Engineering a nanobody against translation initiation factor IF-1

The target is IF-1 from the Parcubacteria group, a small protein that helps the bacterial ribosome begin translation. The nanobody binder addresses a site made of beta strands and their adjoining loops.

Target sequence: MKPPFVPPYARQAQGPNKPGELSGVVTETLPNTMFRVDVGDKVILTYLSGKMRVHKIKVMIGDRVVLELDQYGERGRIVRRM

Starting nanobody: QLQLVESGGGLVQAGGSMRLSCAASRNITGYSVGWHRQAPGKQRELVAKIVVNVIIYADSVKGRFTISRDNTKNTVYLQMNSLKVEDTAVYYCAALDYSTNARYWGQGTQVTVSS

Here is the predicted structure of the unmutated complex.
Amino acid sequence: MKPPFVPPYARQAQGPNKPGELSGVVTETLPNTMFRVDVGDKVILTYLSGKMRVHKIKVMIGDRVVLELDQYGERGRIVRRM
Amino acid sequence: QLQLVESGGGLVQAGGSMRLSCAASRNITGYSVGWHRQAPGKQRELVAKIVVNVIIYADSVKGRFTISRDNTKNTVYLQMNSLKVEDTAVYYCAALDYSTNARYWGQGTQVTVSS
């Protein structure tokens, strides 16, 4: 069975989380490509990764996203859309 | 301040069904809402939640439990089918305010599944 062609960034959007990654749901869009994301026990402020900005990936309210938290767990960098 | 009141718990035989309700004191559209449970001697665990339009279930209840809400009645529901003894727990309604991170819990309702 052949898988359909999927661009590299689209395949990552559907893969399992890597160590240090969290998934969440976008609850609000903010200026400057920032977003609030519910990660389970809290809503955090996030921004798009540079890779997502280069590939012009759109993120909307209700999307599931994968992100990396900063060292204090207060802000997140969205690395892919699921 | 948001108040949450659970109802519908009780005793049910294994294989049976039960529906829990959670009445909220005001509009819940700005909240993620859901159900957690705590069995004796165990940590409280997520059962199901609704975030915007996304529904998330614990693996142990997928296919058996259904969460829903009625925003016009400010009510969250948990339909529990094919109940097992291991589903015995106190079930808590929970809400998380998207904008403030304020969390709210109900008092809990006991669900006991007998074999």

Numbering runs sequentially along each chain and follows no antibody scheme. None of these binders has been made or assayed; all structures and outcomes are computed.

At the start, binder S32 in CDR1 and K49 in CDR2 make polar contacts with target D38. The CDR2 valines V51, V52 and V54 cover a patch that includes target V25, T27 and I61, while CDR3 reaches target T27, K42 and V43.

1. The first candidate carries N53->D in CDR2, where the asparagine only grazes target G62. Predicted affinity is essentially unchanged, and the starting design is retained. The aspartate also just brushes G62, suggesting that this position is too peripheral for the added charge to matter.

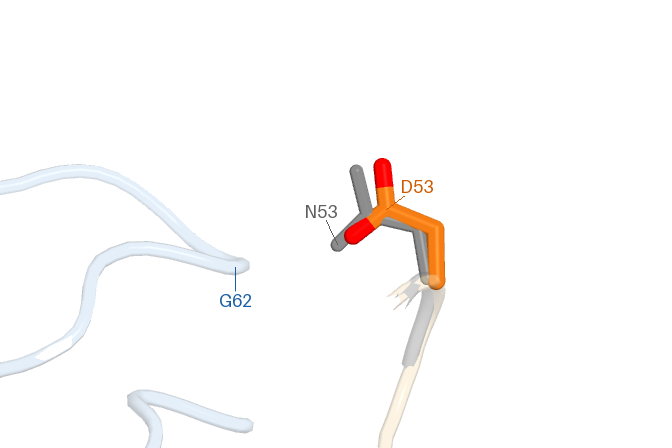
N53->D beside target G62, with the old side chain in gray, the new one in orange and the target in blue. Dashes in these pictures mark polar contacts in a single prediction; the text counts only contacts that most of the models share.

2. The change K49->N replaces a lysine that forms a salt bridge with target D38 and a hydrogen bond to the backbone of target G40. Predicted affinity is far lower. No reliable binding arrangement emerges, probably because asparagine lacks both the charge and the reach of lysine.

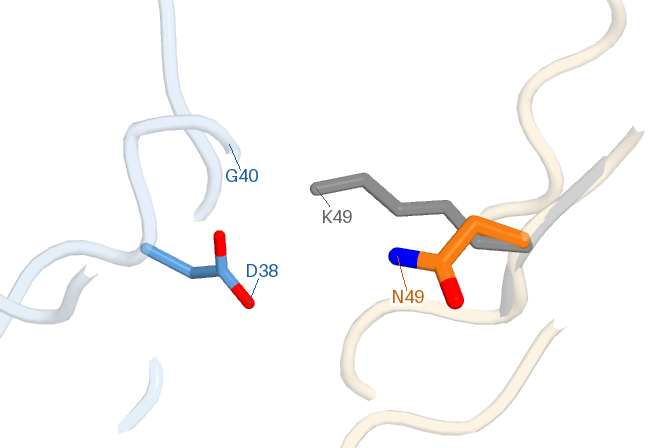
K49->N, with target D38 and G40.

3. Binder N101 in CDR3 rests against target K42 and V43 and hydrogen-bonds to the V43 backbone. With N101->K, predicted affinity is much lower, and the binder's placement becomes uncertain. A long, positive side chain may fit poorly so close to the target's backbone and its K42.

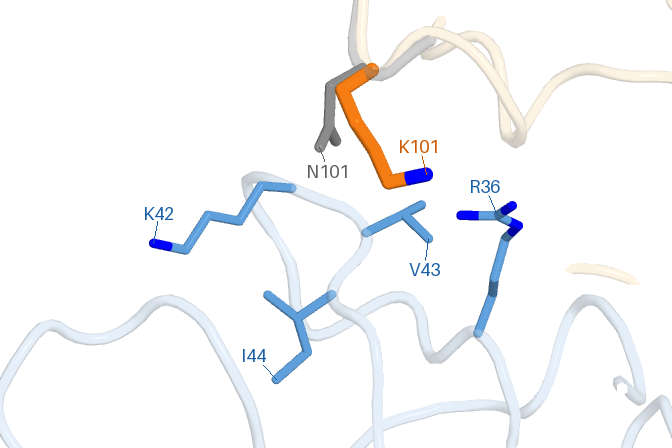
N101->K, with target R36, K42, V43 and I44.

4. This candidate combines V52->A, L96->V and R103->Q. Binder V52 lies against target T27, I61 and G62; in CDR3, L96 meets target K42 and R103 skims target D41. The result is a far lower predicted affinity, with no dependable model of the complex. Shortening the hydrophobic side chains may loosen the fit, but the individual effects cannot be separated.

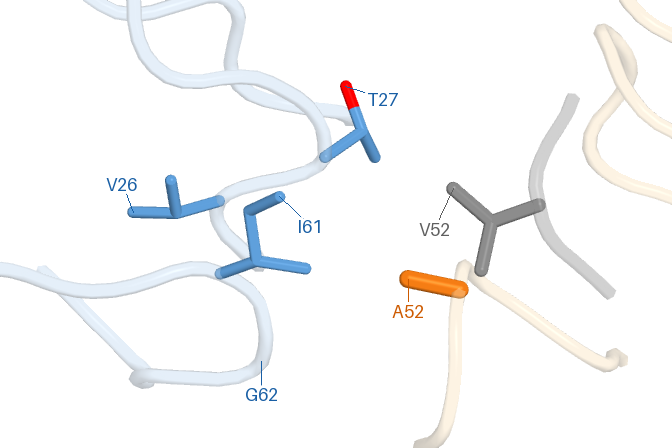
V52->A, with target V26, T27, I61 and G62.

5. N101->F puts an aromatic ring in place of the amide beside target K42 and V43. Predicted affinity is much lower, and the new contacts cannot be assigned. Phenylalanine is bulky and its side chain cannot hydrogen-bond, either of which could be costly next to the target's backbone.

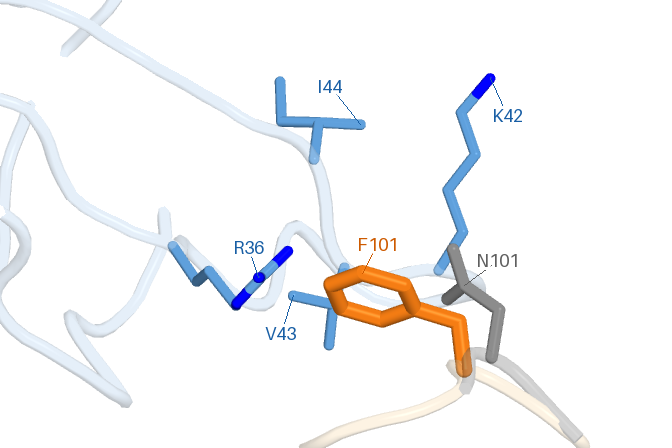
N101->F, with target R36, K42, V43 and I44.

6. K49->E, V54->H and N101->W are made together. The original residues contact target D38 and G40, V25 and R64, and K42 and V43, respectively. The candidate has far lower predicted affinity and no well-defined complex. Glutamate plausibly repels D38 and tryptophan may crowd V43, while the histidine's own effect remains unknown.

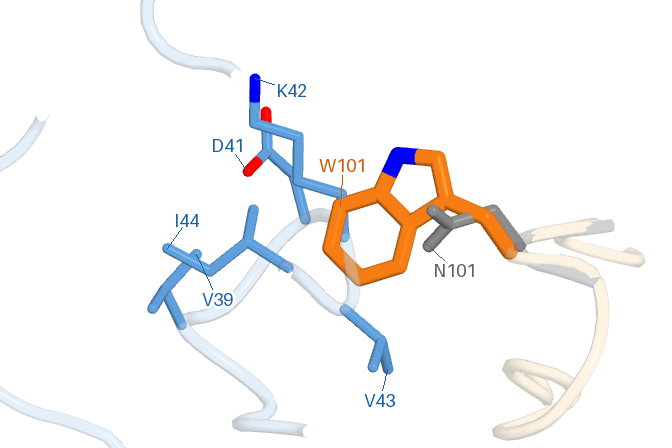
N101->W, with target D41, K42, V43 and I44.

7. The next candidate joins K49->H, at the contact with target D38 and G40, to Y98->I and R103->M in CDR3. Binder Y98 leans on target T27, and R103 lightly touches target D41. Predicted affinity is again far lower, and the binding geometry is unresolved. Losing the lysine's salt bridge could be explanation enough, so little follows about the CDR3 changes.

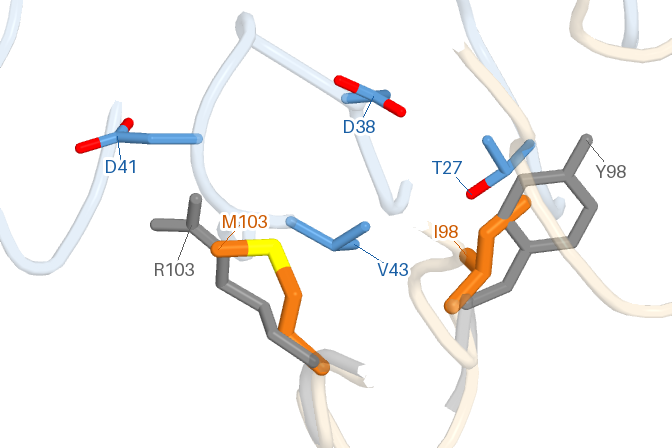
Y98->I and R103->M, with target T27, D38, D41 and V43.

8. Y98->W exchanges the aromatic side chain lying on target T27. Predicted affinity is higher, and this candidate becomes the best design so far. Tryptophan keeps the T27 contact and also reaches target V43, so its broader ring system probably covers the strand surface more fully.

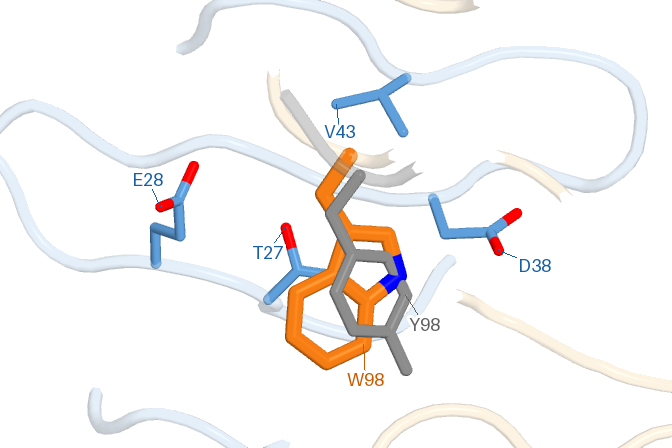
Y98->W, with target T27, E28, D38 and V43.

9. With W98 carried forward, K49->T places a small polar residue where lysine engages target D38 and G40. Predicted affinity falls far below that of the best design so far, and no trustworthy arrangement is found. A short, neutral side chain presumably cannot stand in for the charged amine.

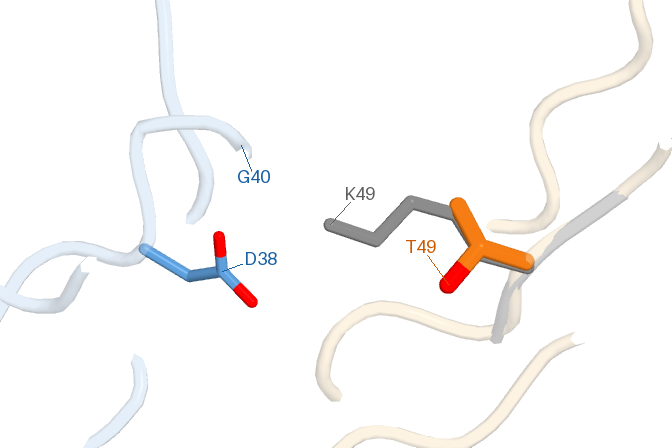
K49->T, with target D38 and G40.

10. N101->S shortens the residue that touches target K42 and V43 and bonds to the V43 backbone. This gives higher predicted affinity, and S101 joins W98 in the best design so far. Serine preserves the hydrogen bond and the contact with V43, though it no longer touches K42, and binder W98 loses its own contact with V43. The contacts alone do not explain the gain; a smaller polar group may simply fit with less strain.

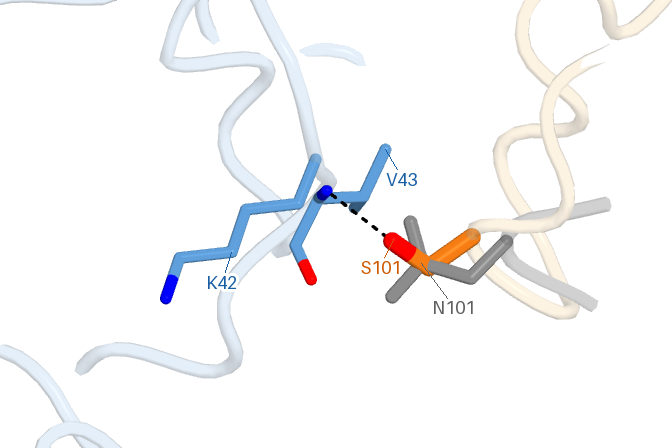
N101->S, with target K42 and V43.

11. W98->L, S101->Q and R103->K alter CDR3 residues that now rest on target T27, V43 and D41, respectively. Predicted affinity is much lower, and the binder cannot be placed reliably. Glutamine may be too long for position 101 and leucine too small for 98, but this candidate isolates none of its changes.

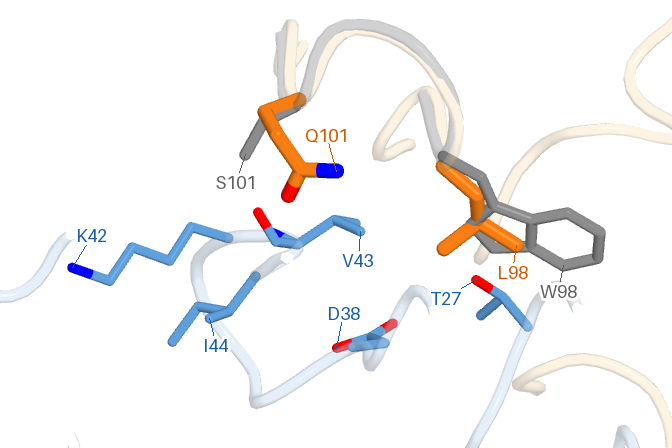
W98->L and S101->Q, with target T27, D38, K42 and V43.

12. W98->L is now made alone, replacing the ring on target T27. Predicted affinity is far lower. Leucine touches target T27 and D38, but the binder shifts and its V52 loses contact with target G62. A broad, flat side chain at 98 seems to help seat the binder in a way that a branched aliphatic one does not.

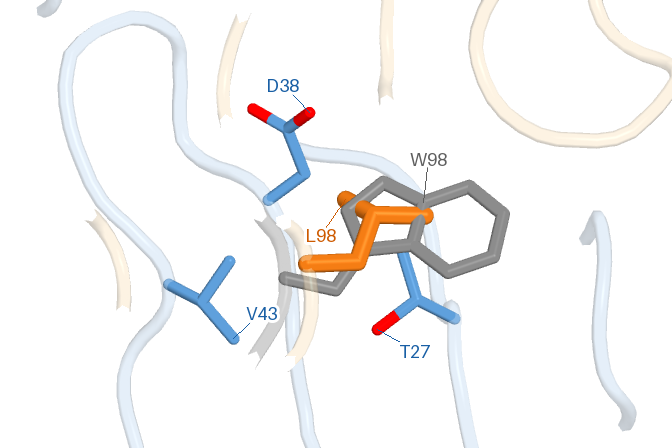
W98->L, with target T27, D38 and V43.

13. K49->Y substitutes a phenol for the amine that bonds to target D38 and G40. The predicted affinity is much lower, with no settled binding mode. Tyrosine offers length and a hydrogen-bond donor, so the likely problem is its missing charge or its rigid bulk.

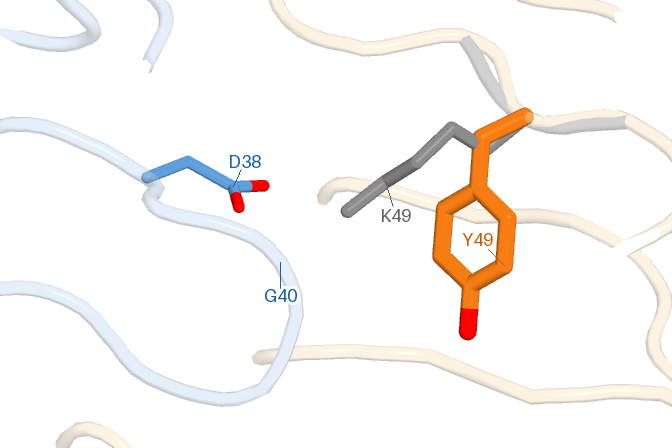
K49->Y, with target D38 and G40.

14. K49->L puts a hydrocarbon side chain at the same contact with target D38 and G40. A far lower predicted affinity follows, and the complex is poorly defined. Leucine can bond to neither a carboxylate nor a backbone carbonyl, and may leave both short of a partner.

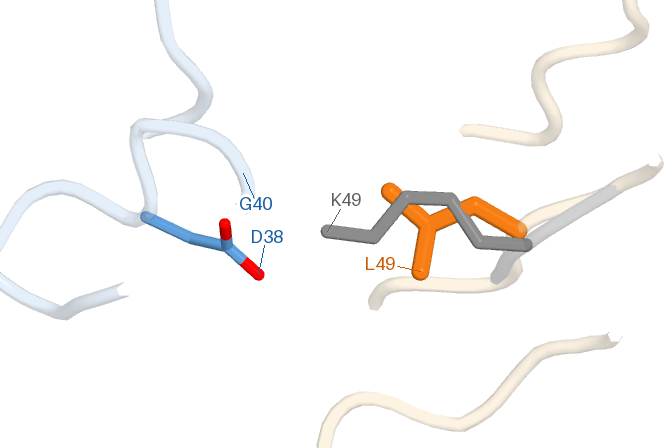
K49->L, with target D38 and G40.

15. K49->N returns, again replacing the partner of target D38 and G40, this time in a binder carrying W98 and S101. Predicted affinity is much lower, and the placement is uncertain as before. The gains in CDR3 apparently cannot make up for the lysine.

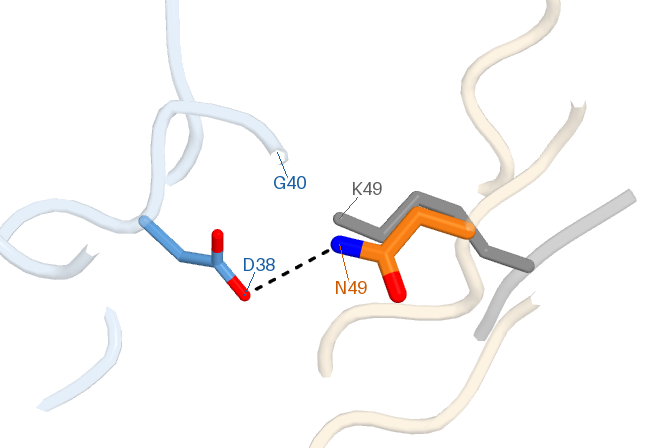
K49->N, with target D38 and G40.

16. In the best design so far, binder L96 nestles against target D41, K42 and V43. L96->Y yields far lower predicted affinity and no credible arrangement of the two proteins. The space along this target loop may accommodate leucine but not a longer, rigid ring.

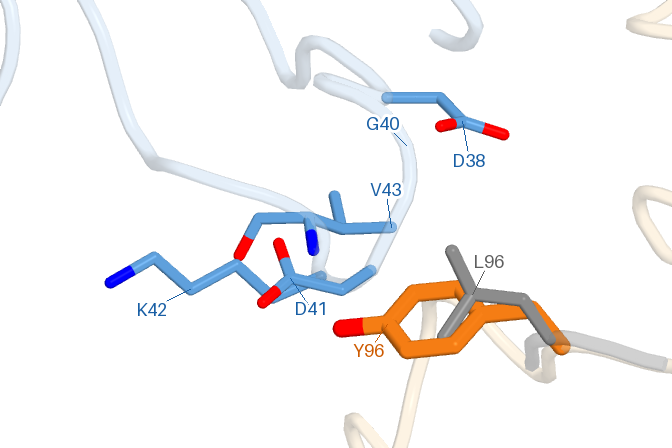
L96->Y, with target D38, G40, D41, K42 and V43.

17. D97->H, A102->E and R103->K are combined in CDR3. Binder D97 grazes target V43, A102 has no consistent target contact, and R103 lies against target D41. Predicted affinity is higher, and all three changes are kept. H97 and E102 remain as peripheral as their predecessors, but K103 forms a salt bridge with D41, and the backbone of binder S99 gains a hydrogen bond to target R36. These new bonds are a plausible reason for the gain, although no single change can be credited.

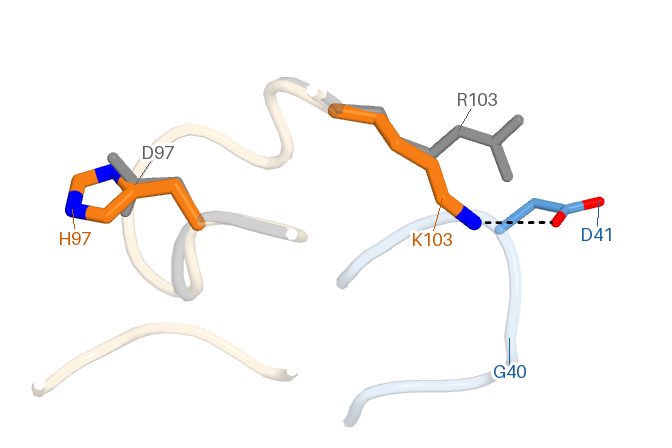
R103->K and D97->H, with target G40 and D41.

18. V51->A trims a CDR2 side chain that sits against target V25 and D38. Predicted affinity is much lower, and the change is discarded. No reliable complex is available to inspect, but removing the valine's methyl groups probably leaves a gap in the interface.

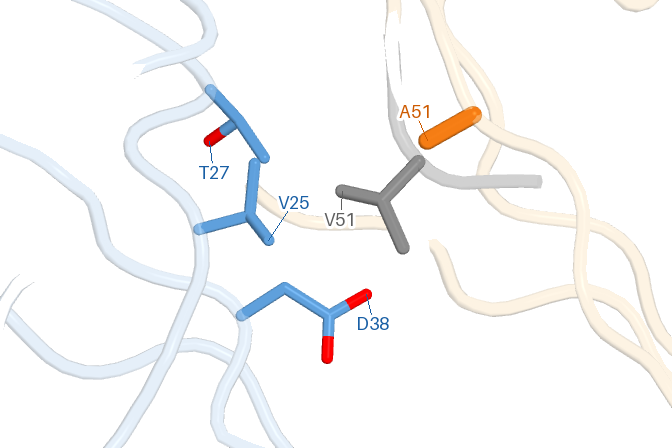
V51->A, with target V25, T27 and D38.

The best design overall is candidate 17, which carries D97->H, Y98->W, N101->S, A102->E and R103->K. Its predicted affinity is far higher than that of the starting nanobody, and its interface is modelled with confidence.

Final sequence: QLQLVESGGGLVQAGGSMRLSCAASRNITGYSVGWHRQAPGKQRELVAKIVVNVIIYADSVKGRFTISRDNTKNTVYLQMNSLKVEDTAVYYCAALHWSTSEKYWGQGTQVTVSS

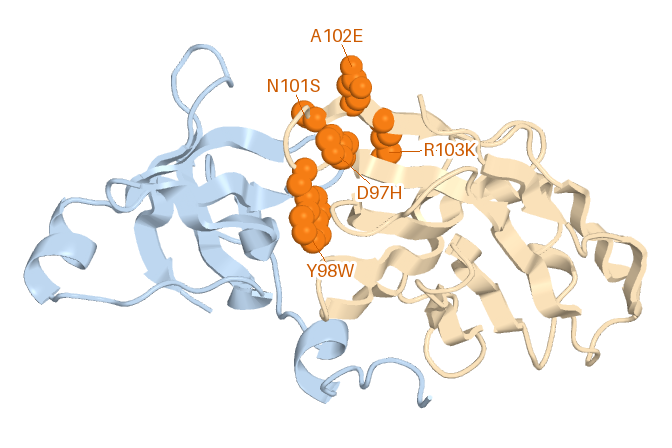
The whole final complex, with the target in pale blue, the binder in pale orange and the side chains that differ from the start as orange spheres.

For this target, the predictions favor a binder that pairs the site's aspartates with lysines and fits closely over the neighboring strands. The clearest preference is for binder K49, which engages target D38 alongside binder S32 and also bonds to the backbone of target G40. Binder K103 pairs with target D41, though its benefit is seen only together with H97 and E102.

Around these charges, the predictions favor valine at binder position 51 against target V25 and D38, leucine at 96 along target D41 to V43, and a large aromatic at 98, where tryptophan finally covers target T27 and E28. Binder V52 and V54 extend the hydrophobic contact, but neither is changed in isolation. Position 101 does best with a small polar residue that bonds to the backbone of target V43. The changes to avoid, all with much lower predicted affinity, are replacing K49, trimming V51 to alanine, enlarging L96 to tyrosine, giving up the ring at 98 and placing a long or bulky side chain at 101.